# A helical minibinder against a putative cysteine synthase

The surface this binder covers on the putative cysteine synthase of Sinorhizobium fredii is made of several helices and their adjoining loops. It combines exposed hydrophobic side chains, a loop rich in proline and glycine, and an acidic edge.

Target sequence: MLHTTVTQLIGQTPVMSIDVPGRNATLVLKIEKNNPGGSMKDRMARSMVIAALQDGRLPPGGTIVESSSGNTGTGLALAALEFGLRFIAVVDHHAAPDKIRMMRALGAEIRYVEGDFREDEVAVVERQRLAAQLGAQLPGALFMNQSDNPANPEGYTGLVDELVAQLPDGIDAFVGCVGTGGSMTGISQRLKRNNPAVRTIAVEPAGSIVFGKPGHPYYQSGTGTPAGDEVGKVLDYGCIDEGVQVTDTQAFETARYIARRKGLLVGGSTGGAIYKALEFIGAGKLTGTVVTTVADGGEKYLGTIFDEEWMAKRRLLDPAIAAQLDGWLFGKARAA

Starting binder, 116 residues: SPEELFRQAYKYLLMGRFEEALKRLEEAVKENPDHPRALYNIALVHFWQGNTEKSIETFERAIEVDPSNVLYWAWLAFLLYRTGRPEEARKVLEEGLQRFPESERLKELLERLKKE

Folding the sequences together gives this model.
């Protein structure tokens, strides 16, 4: 297909399988890092902007505002450029410089919150407050508010339609990361409409509060809800069969393992989802076709997850994780 | 009904399935040629598909059907400017401001043209 705009390149992402011999399962990876902004968030960013333009909340040449220095920010910057909008990304001084440079390269305006913040709690609240303030006060501006925007989960229904076409023999389970709840909700609701028996498992970082566990700091980006923040209103707990936690070590060592064994550079949240999918398969809790998403690429994490010194300084290395993964992928299920 | 077709089109729009949305919107216009909301969405879909001349033509038609909607005037001027037709954009904005002298949207667009 010959496309004429970058937003037309969003979606139609390939799938890749990893057979799990002896476990009666196949792990299928939906390669969302192939979107033009580098993540699955391109789908929801396009959806939120389209909804706002279509219903008149956002005028031609208007301004979109969001609290994000990550994948949502990149997706919104891309959408804003293509639809002739201004984009203000509200960030704090902990934002990675390369992520800021990427948004600036796509024409985003960067606004910093002020103050000395602990890494996680106060800065998140202040970023969201400033974004809401800018959306309300600037003429022709709108705060996208991804955590409470129904166009967020709606942006992922096309991902499921693609999966159904790509996997005609069916989907037995979906294992997905949960941040705002947009992708987890949008994917899980649509899958269950097609097949109510599909198992849906939500993965959050250890230290995330989505499923009621105590909060503490974690290094996984683009996923989870940290202490002091609210769980996204778009999350539908009713479409999730199980919520589980994954440690940073488990997630990052799995991302490193997949890079070395499959040549696929995945992000940290993807490593977490793959770890839990394989753990459930290895325990006999999931069989058949088990789908997860490669939400973003490991290219964004070369200075962290894929930097041995960065991992070692944070005590995140654990060679036992590779042995666990070998056991699940190449071992045989044991009779009870 | 045209309203059911519009609702179907909206769901396709959020998925980025613009050809399927357009099919429903065009069917709705055949059933009611003076449906300004359907014309508005057709014009937007043409813009989002990169068919900017068709978008401009469809916004012109939307204004003919419902000249009282300031948003149609704002979109037409914006698209004319974006396609390198700033004098036509200025004329649309000036005519729009005669009809809607209090429109902040049209004033803001006109000020942008002056800075360029």
């Amino acid at each position: 297909m010959l496309h004429t705009t970058v937003t037309q390149l969003i979606g139609q992402t390939p799938v890749m399988s990893i057979d799990v011999p002896g476990r009666n399962a196949t792990l299928v990876l939906k390669i969302e890092k192939n979107n033009p902004g580098g993540s699955m968030k391109d789908r929801m960013a396009r959806s939120m902007v389209i909804a706002a333009l279509q219903d008149g909340r956002l005028p031609p040449g208007g301004t979109i505002v969001e609290s994000s220095s990550g994948n949502t920010g990149t997706g919104l910057a891309l959408a804003a450029l293509e639809f002739g909008l201004r984009f203000i990304a509200v960030v704090d001084h902990h934002a990675a410089p390369d992520k800021i440079r990427m948004m600036r390269a796509l024409g985003a305006e960067i606004r910093y919150v002020e103050g000395d913040f602990r890494e996680d709690e106060v800065a998140v609240v202040e970023r969201q407050r400033l974004a809401a303030q800018l959306g309300a006060q600037l003429p022709g501006a709108l705060f996208m508010n991804q955590s409470d925007n129904p166009a967020n989960p709606e942006g992922y229904t096309g991902l499921v339609d693609e999966l159904v076409a790509q996997l005609p023999d069916g989907i037995d389970a979906f294992v997905g990361c949960v941040g705002t709840g947009g992708s987890m909700t949008g994917i899980s609701q649509r899958l269950k409409r097609n097949n109510p028996a599909v198992r849906t498992i939500a993965v959050e970082p250890a230290g995330s509060i989505v499923f009621g566990k105590p909060g503490h700091p974690y290094y996984q980006s683009g996923t989870g809800t940290p202490a002091g923040d609210e769980v996204g209103k778009v999350l539908d707990y009713g479409c999730i069969d199980e919520g589980v936690q994954v440690t940073d070590t488990q997630a990052f060592e799995t991302a490193r393992y997949i890079a070395r064994r499959k040549g696929l550079l995945v992000g940290g949240s993807t490593g977490g989802a793959i770890y839990k999918a394989l753990e459930f398969i290895g325990a006999g809790k999931l069989t058949g076709t088990v789908v997860t998403t490669v939400a973003d690429g490991g290219e964004k994490y070369l200075g962290t997850i894929f930097d041995e010194e960065w991992m070692a300084k944070r005590r995140l290395l654990d060679p036992a994780i590779a042995a666990q993964l070998d056991g699940w992928l190449f071992g045989k299920a044991r009779a009870a | 009904s045209p309203e059911e077709l519009f609702r179907q089109a909206y769901k396709y729009l959020l998925m980025g399935r613009f050809e399927e949305a357009l099919k429903r919107l065009e069917e709705a216009v055949k059933e009611n040629p003076d449906h300004p909301r359907a014309l508005y969405n057709i014009a937007l879909v043409h813009f989002w598909q990169g068919n900017t001349e068709k978008s401009i033509e469809t916004f012109e038609r939307a204004i003919e059907v419902d000249p009282s909607n300031v948003l149609y005037w704002a979109w037409l001027a914006f698209l004319l400017y974006r396609t390198g037709r700033p004098e036509e954009a200025r004329k649309v904005l000036e005519e729009g401001l005669q009809r809607f002298p209090e429109s902040e949207r049209l004033k803001e667009l006109l000020e942008r043209l002056k800075k360029e």

All structures and effects on binding described here come from computational prediction rather than laboratory measurement. Each candidate is made from the best design so far and compared with it.

## The loops and the acidic edge

With A28->V and F78->Y, the binder is predicted to bind about as tightly as before. Position 28, in its second helix, makes no steady target contact with either side chain. In the fifth helix, Y78 keeps the phenylalanine's packing against target P60 and G61, and replaces packing against G84 with a hydrogen bond to its backbone. Binder F47 and Q49 each lose a contact. The starting design stays.

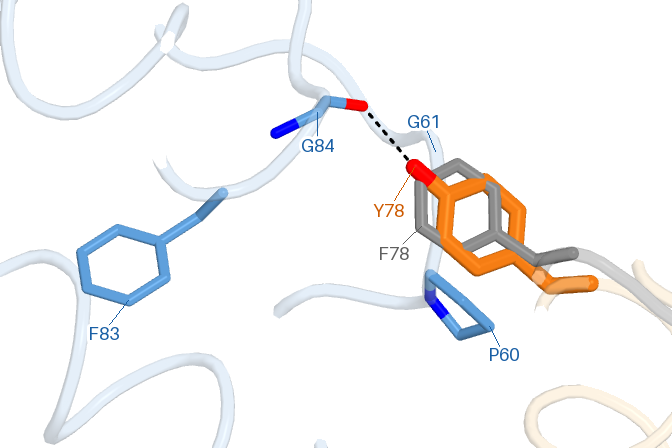
F78->Y beside target P60, G61, F83 and G84, with the old side chain gray, the new one orange and target residues blue. Here and below, any dashes link polar atoms that lie close in one sampled model; only those that persist from model to model count as bonds in the text.

The computed affinity conferred by M15->L and A28->V roughly equals that of the starting design. In the binder's first helix, L15 retains the backbone hydrogen bond to target R46 and settles against G155 and G158. Binder Q49 and F78 lose contacts, possibly offsetting this packing. The candidate is set aside.

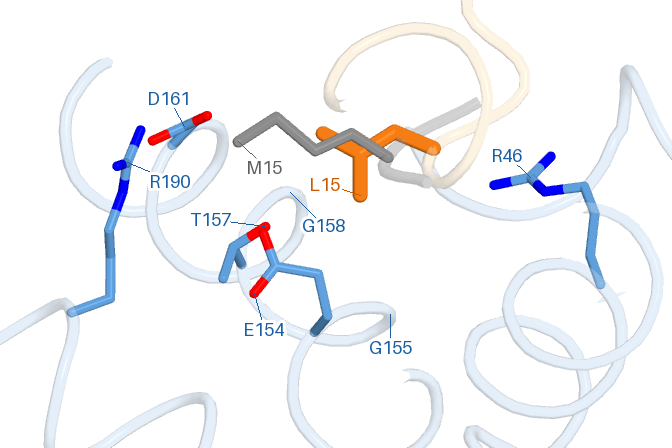
M15->L among target R46, G155, G158 and their neighbors.

Swap in R17->K and A28->V, and the modelled binder ends up slightly stronger. Lysine, in the loop after the first helix, preserves arginine's salt bridge to target D161, while V28 has no steady partner. Binder M15 gains packing against target T157, and binder R105 bonds to the backbone of target G56. Neither mutation can be credited alone, and both are carried forward.

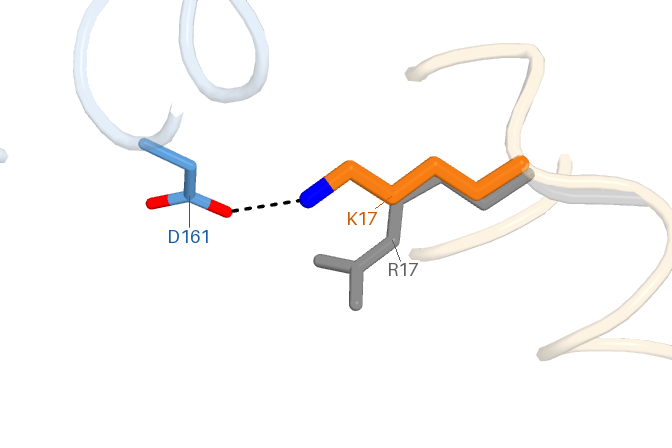
R17->K beside target D161.

## Around target Q54 and G56

According to the prediction, K17->R with L71->F likely diminishes binding slightly. The bridge to target D161 survives. In the fifth helix, L71 only grazes target G56, whereas F71 rests against G56 and P59, but binder R105 loses its bond to G56. The added packing brings no net benefit, and neither mutation is kept.

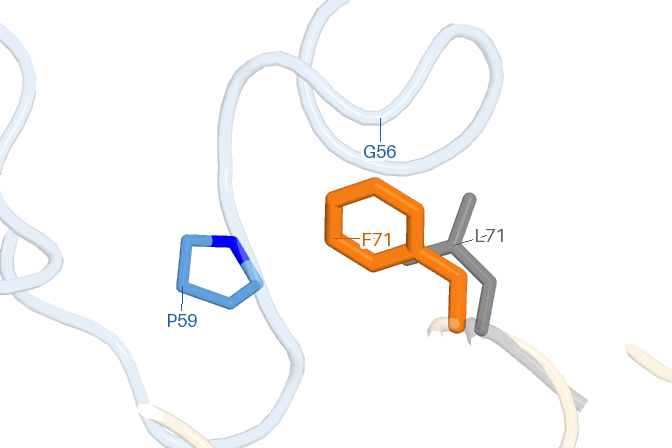
L71->F beside target G56 and P59.

For the candidate with K17->R and L71->R, predicted binding persists essentially unchanged. R17 pairs with target D161, while R71 lies against target G56 and hydrogen-bonds to the backbone of D55. Binder R105 switches from the backbone of target G56 to that of P60 and G61. Surface hydrogen bonds compete with water, which may limit their value. The best design so far stands.

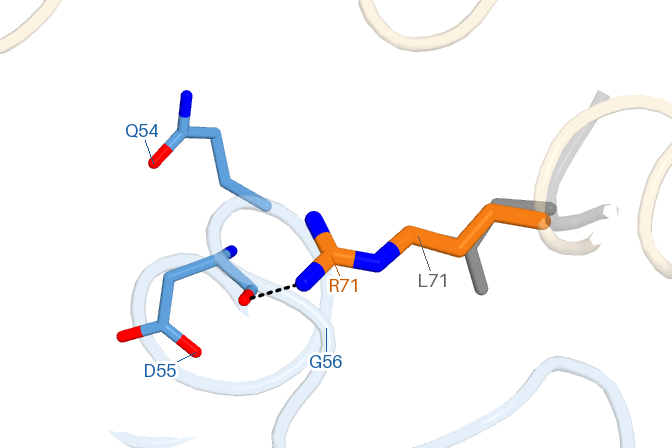
L71->R beside target Q54, D55 and G56.

With K17->R and R37->Y installed, the design is expected to be an inferior binder. In the third helix, R37 has no steady target partner, whereas Y37 hydrogen-bonds to target Q54. Position 17 keeps its salt bridge, so the contacts do not explain the decline. Both mutations are dropped.

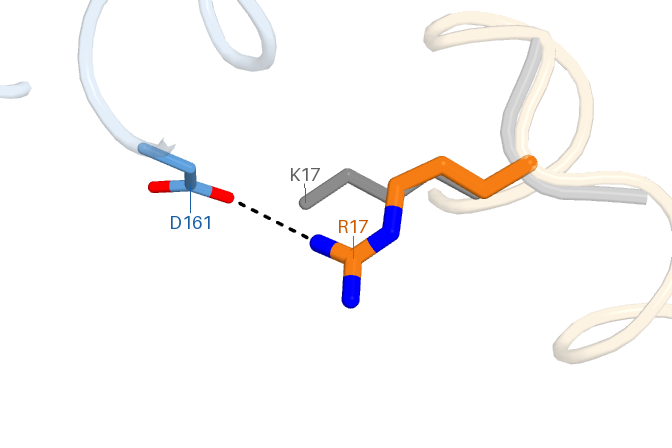
K17->R beside target D161.

## Near target D161 and P60

With M15->R and A74->L, the binder appears in the model to hold the target more tightly. R15 keeps the backbone bond to target R46 and the packing against G158, gives up T157, and forms a salt bridge with D161 despite the nearby positive charge of target R190. In the fifth helix, L74 meets target P60 as alanine does, but offers more nonpolar surface. Either change could contribute, and both are carried forward.

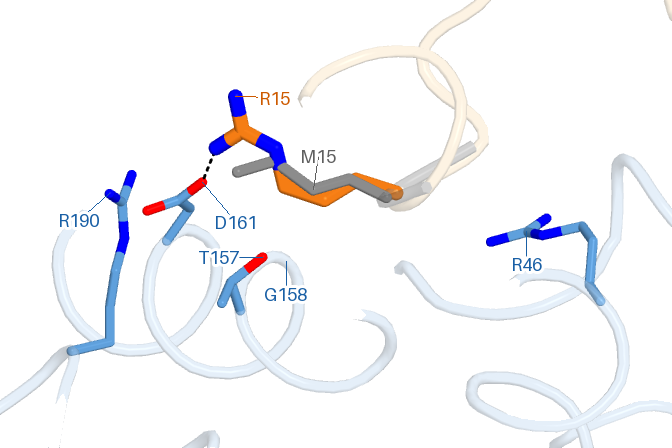
M15->R among target R46, T157, G158, D161 and R190.

The predicted affinity conferred by E19->D about matches that of the best design so far. This second-helix position keeps its charge and makes no steady target contact in either form, which fits a neutral result even though some contacts shift elsewhere. E19 stays.

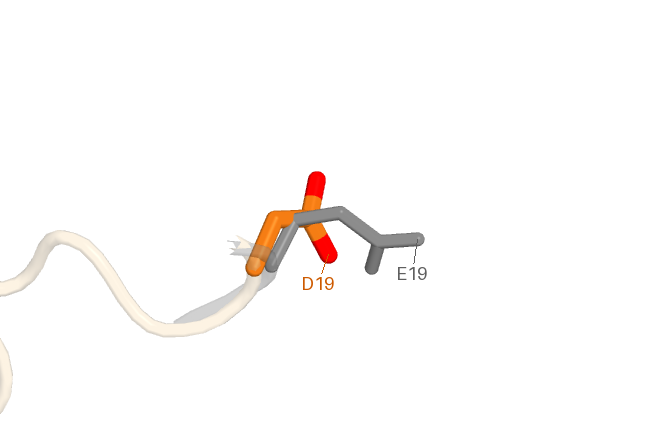
E19->D, with no target residue close enough to draw.

Swap in R15->Y, and the design ends up a weaker binder in the prediction. Tyrosine retains the backbone bond to target R46 and leans on T157, but loses G158 and the D161 salt bridge. Binder Y40 also loses its bond to the backbone of target L53. Since uncharged methionine and leucine are accommodated at position 15, the rigid ring may matter as well as the lost charge. R15 stays.

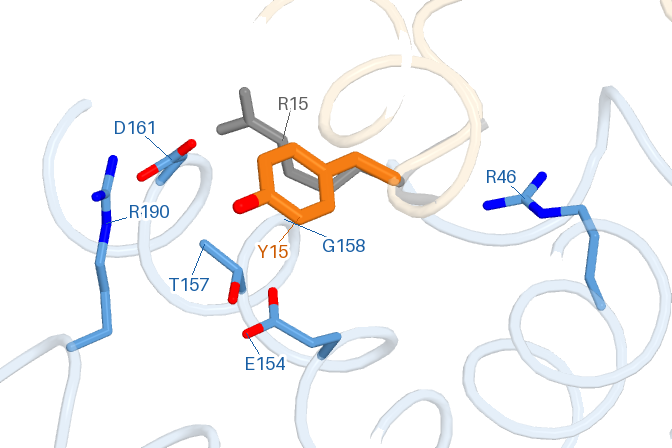
R15->Y among target R46, T157, G158, D161 and their neighbors.

## The hydrophobic patch and its flanks

From what the model says, R15->M with W48->F likely enhances binding. Methionine gives up the bridge to target D161, removes the like-charge approach to R190, and lies along T157 and G158. In the third helix, F48 touches target L53 as well as the I50 and F83 contacted by tryptophan. The smaller ring may fit this patch better, although W48 also reaches L53 in the starting design and the two mutations are not separated. Both are carried forward.

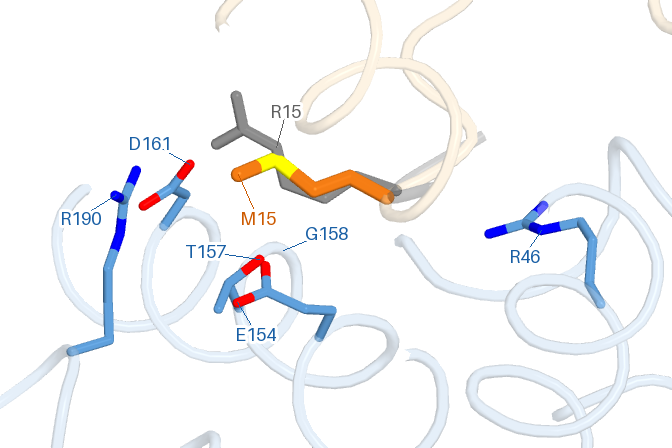
R15->M among target R46, E154, T157, G158, D161 and R190.

For the candidate with K17->R, F48->W and L74->G, predicted binding deteriorates sharply. R17 still pairs with target D161, and W48 still covers target I50, L53 and F83. G74, however, scarcely reaches target P60, and binder Y40 and L44 lose contacts with target Q54. Glycine removes a packing surface and tends to destabilize helices, making it a plausible but unproven cause. None of the three is kept.

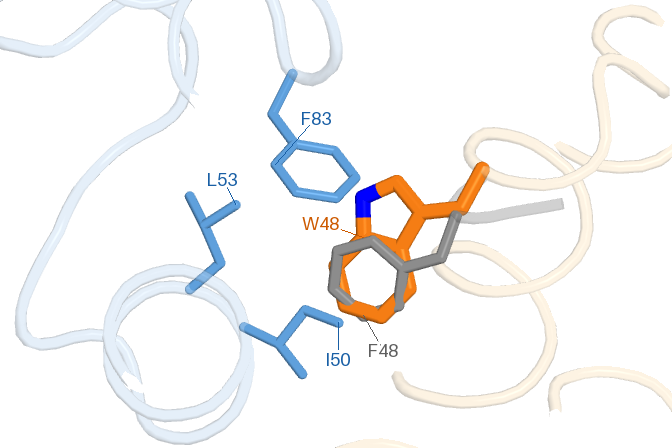
F48->W beside target I50, L53 and F83.

With F48->Y installed, the design is expected to be a roughly equivalent binder. Tyrosine keeps target I50 and F83 but exchanges L53 for packing and a hydrogen bond with Q54. Meanwhile binder Y40 loses its bonds to the backbone of target L53 and Q54, suggesting that one polar interaction is traded for others. F48 stays.

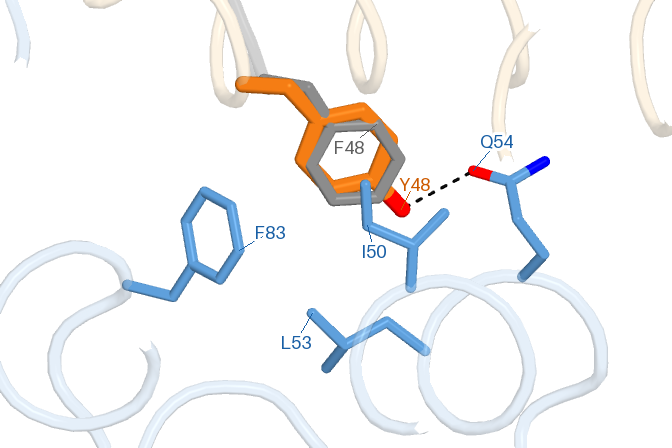
F48->Y beside target I50, L53, Q54 and F83.

With M15->K, the binder is computed to bind about as tightly. Lysine's flexible chain reproduces methionine's contacts and adds a salt bridge to target D161. It also approaches the like-charged target R190, and binder K17 loses its own bridge to D161, so the charge pairing seems merely to move. M15 stays.

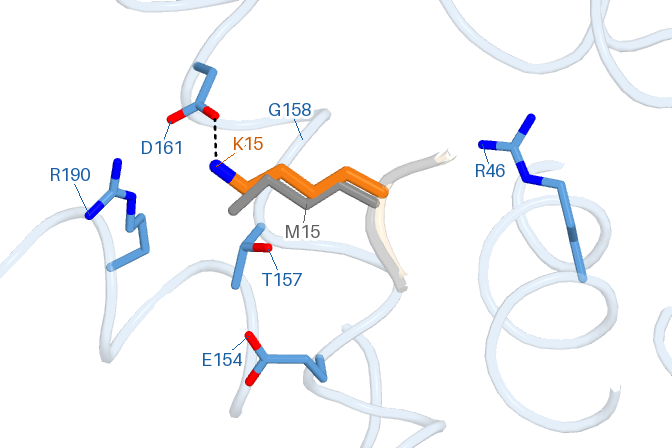
M15->K among target R46, E154, T157, G158, D161 and R190.

The modelled affinity conferred by K17->R and L74->A is about that of the best design so far. R17 maintains the bridge to target D161, and A74 still rests against target P60. A methyl group appears sufficient here, which cautions against crediting leucine's bulk for the earlier gain. Neither mutation is adopted.

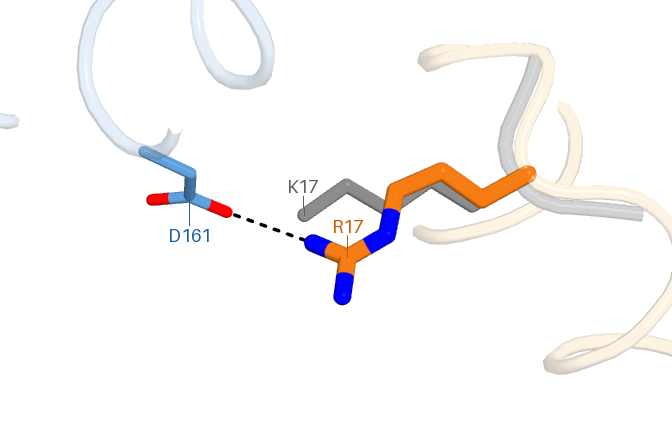
K17->R beside target D161.

## The whole interface

The best design overall carries R17->K, A28->V, W48->F and A74->L. It is predicted to bind far better than the starting design, with a confidently modelled interface.

Final sequence: SPEELFRQAYKYLLMGKFEEALKRLEEVVKENPDHPRALYNIALVHFFQGNTEKSIETFERAIEVDPSNVLYWLWLAFLLYRTGRPEEARKVLEEGLQRFPESERLKELLERLKKE

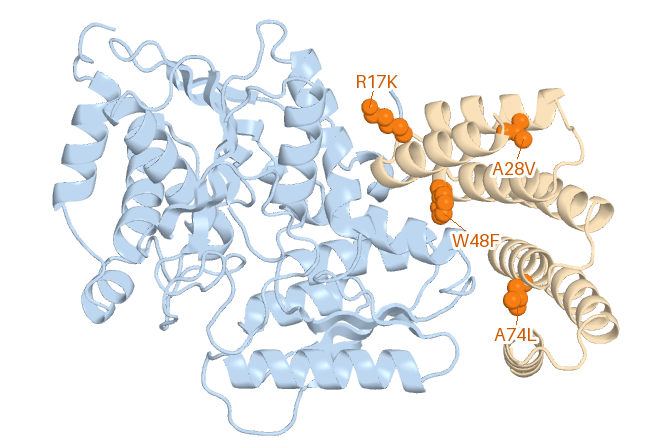
The final complex, with the target pale blue, the binder pale orange and side chains that differ from the start as orange spheres.

The predictions favor a nonpolar center, with binder L14, F18, F47, F48 and W75 covering target I50, A51, L53 and F83. Phenylalanine or tyrosine suits position 48. Binder Y10, Y40, N41 and L44 surround target Q54, while L74, W75 and F78 gather on target P60 and binder R105 bonds to the nearby loop backbone. Position 74 accepts alanine or leucine, but glycine is probably best avoided.

At the acidic edge, the favored designs keep a positive residue paired with target D161, with lysine at binder position 17 holding at most a slight advantage over arginine. Position 15 favors a flexible chain such as methionine or lysine, and disfavors tyrosine. The predictions give no support to adding aromatic rings at binder positions 37 or 71, or to counting on an extra surface hydrogen bond to strengthen binding.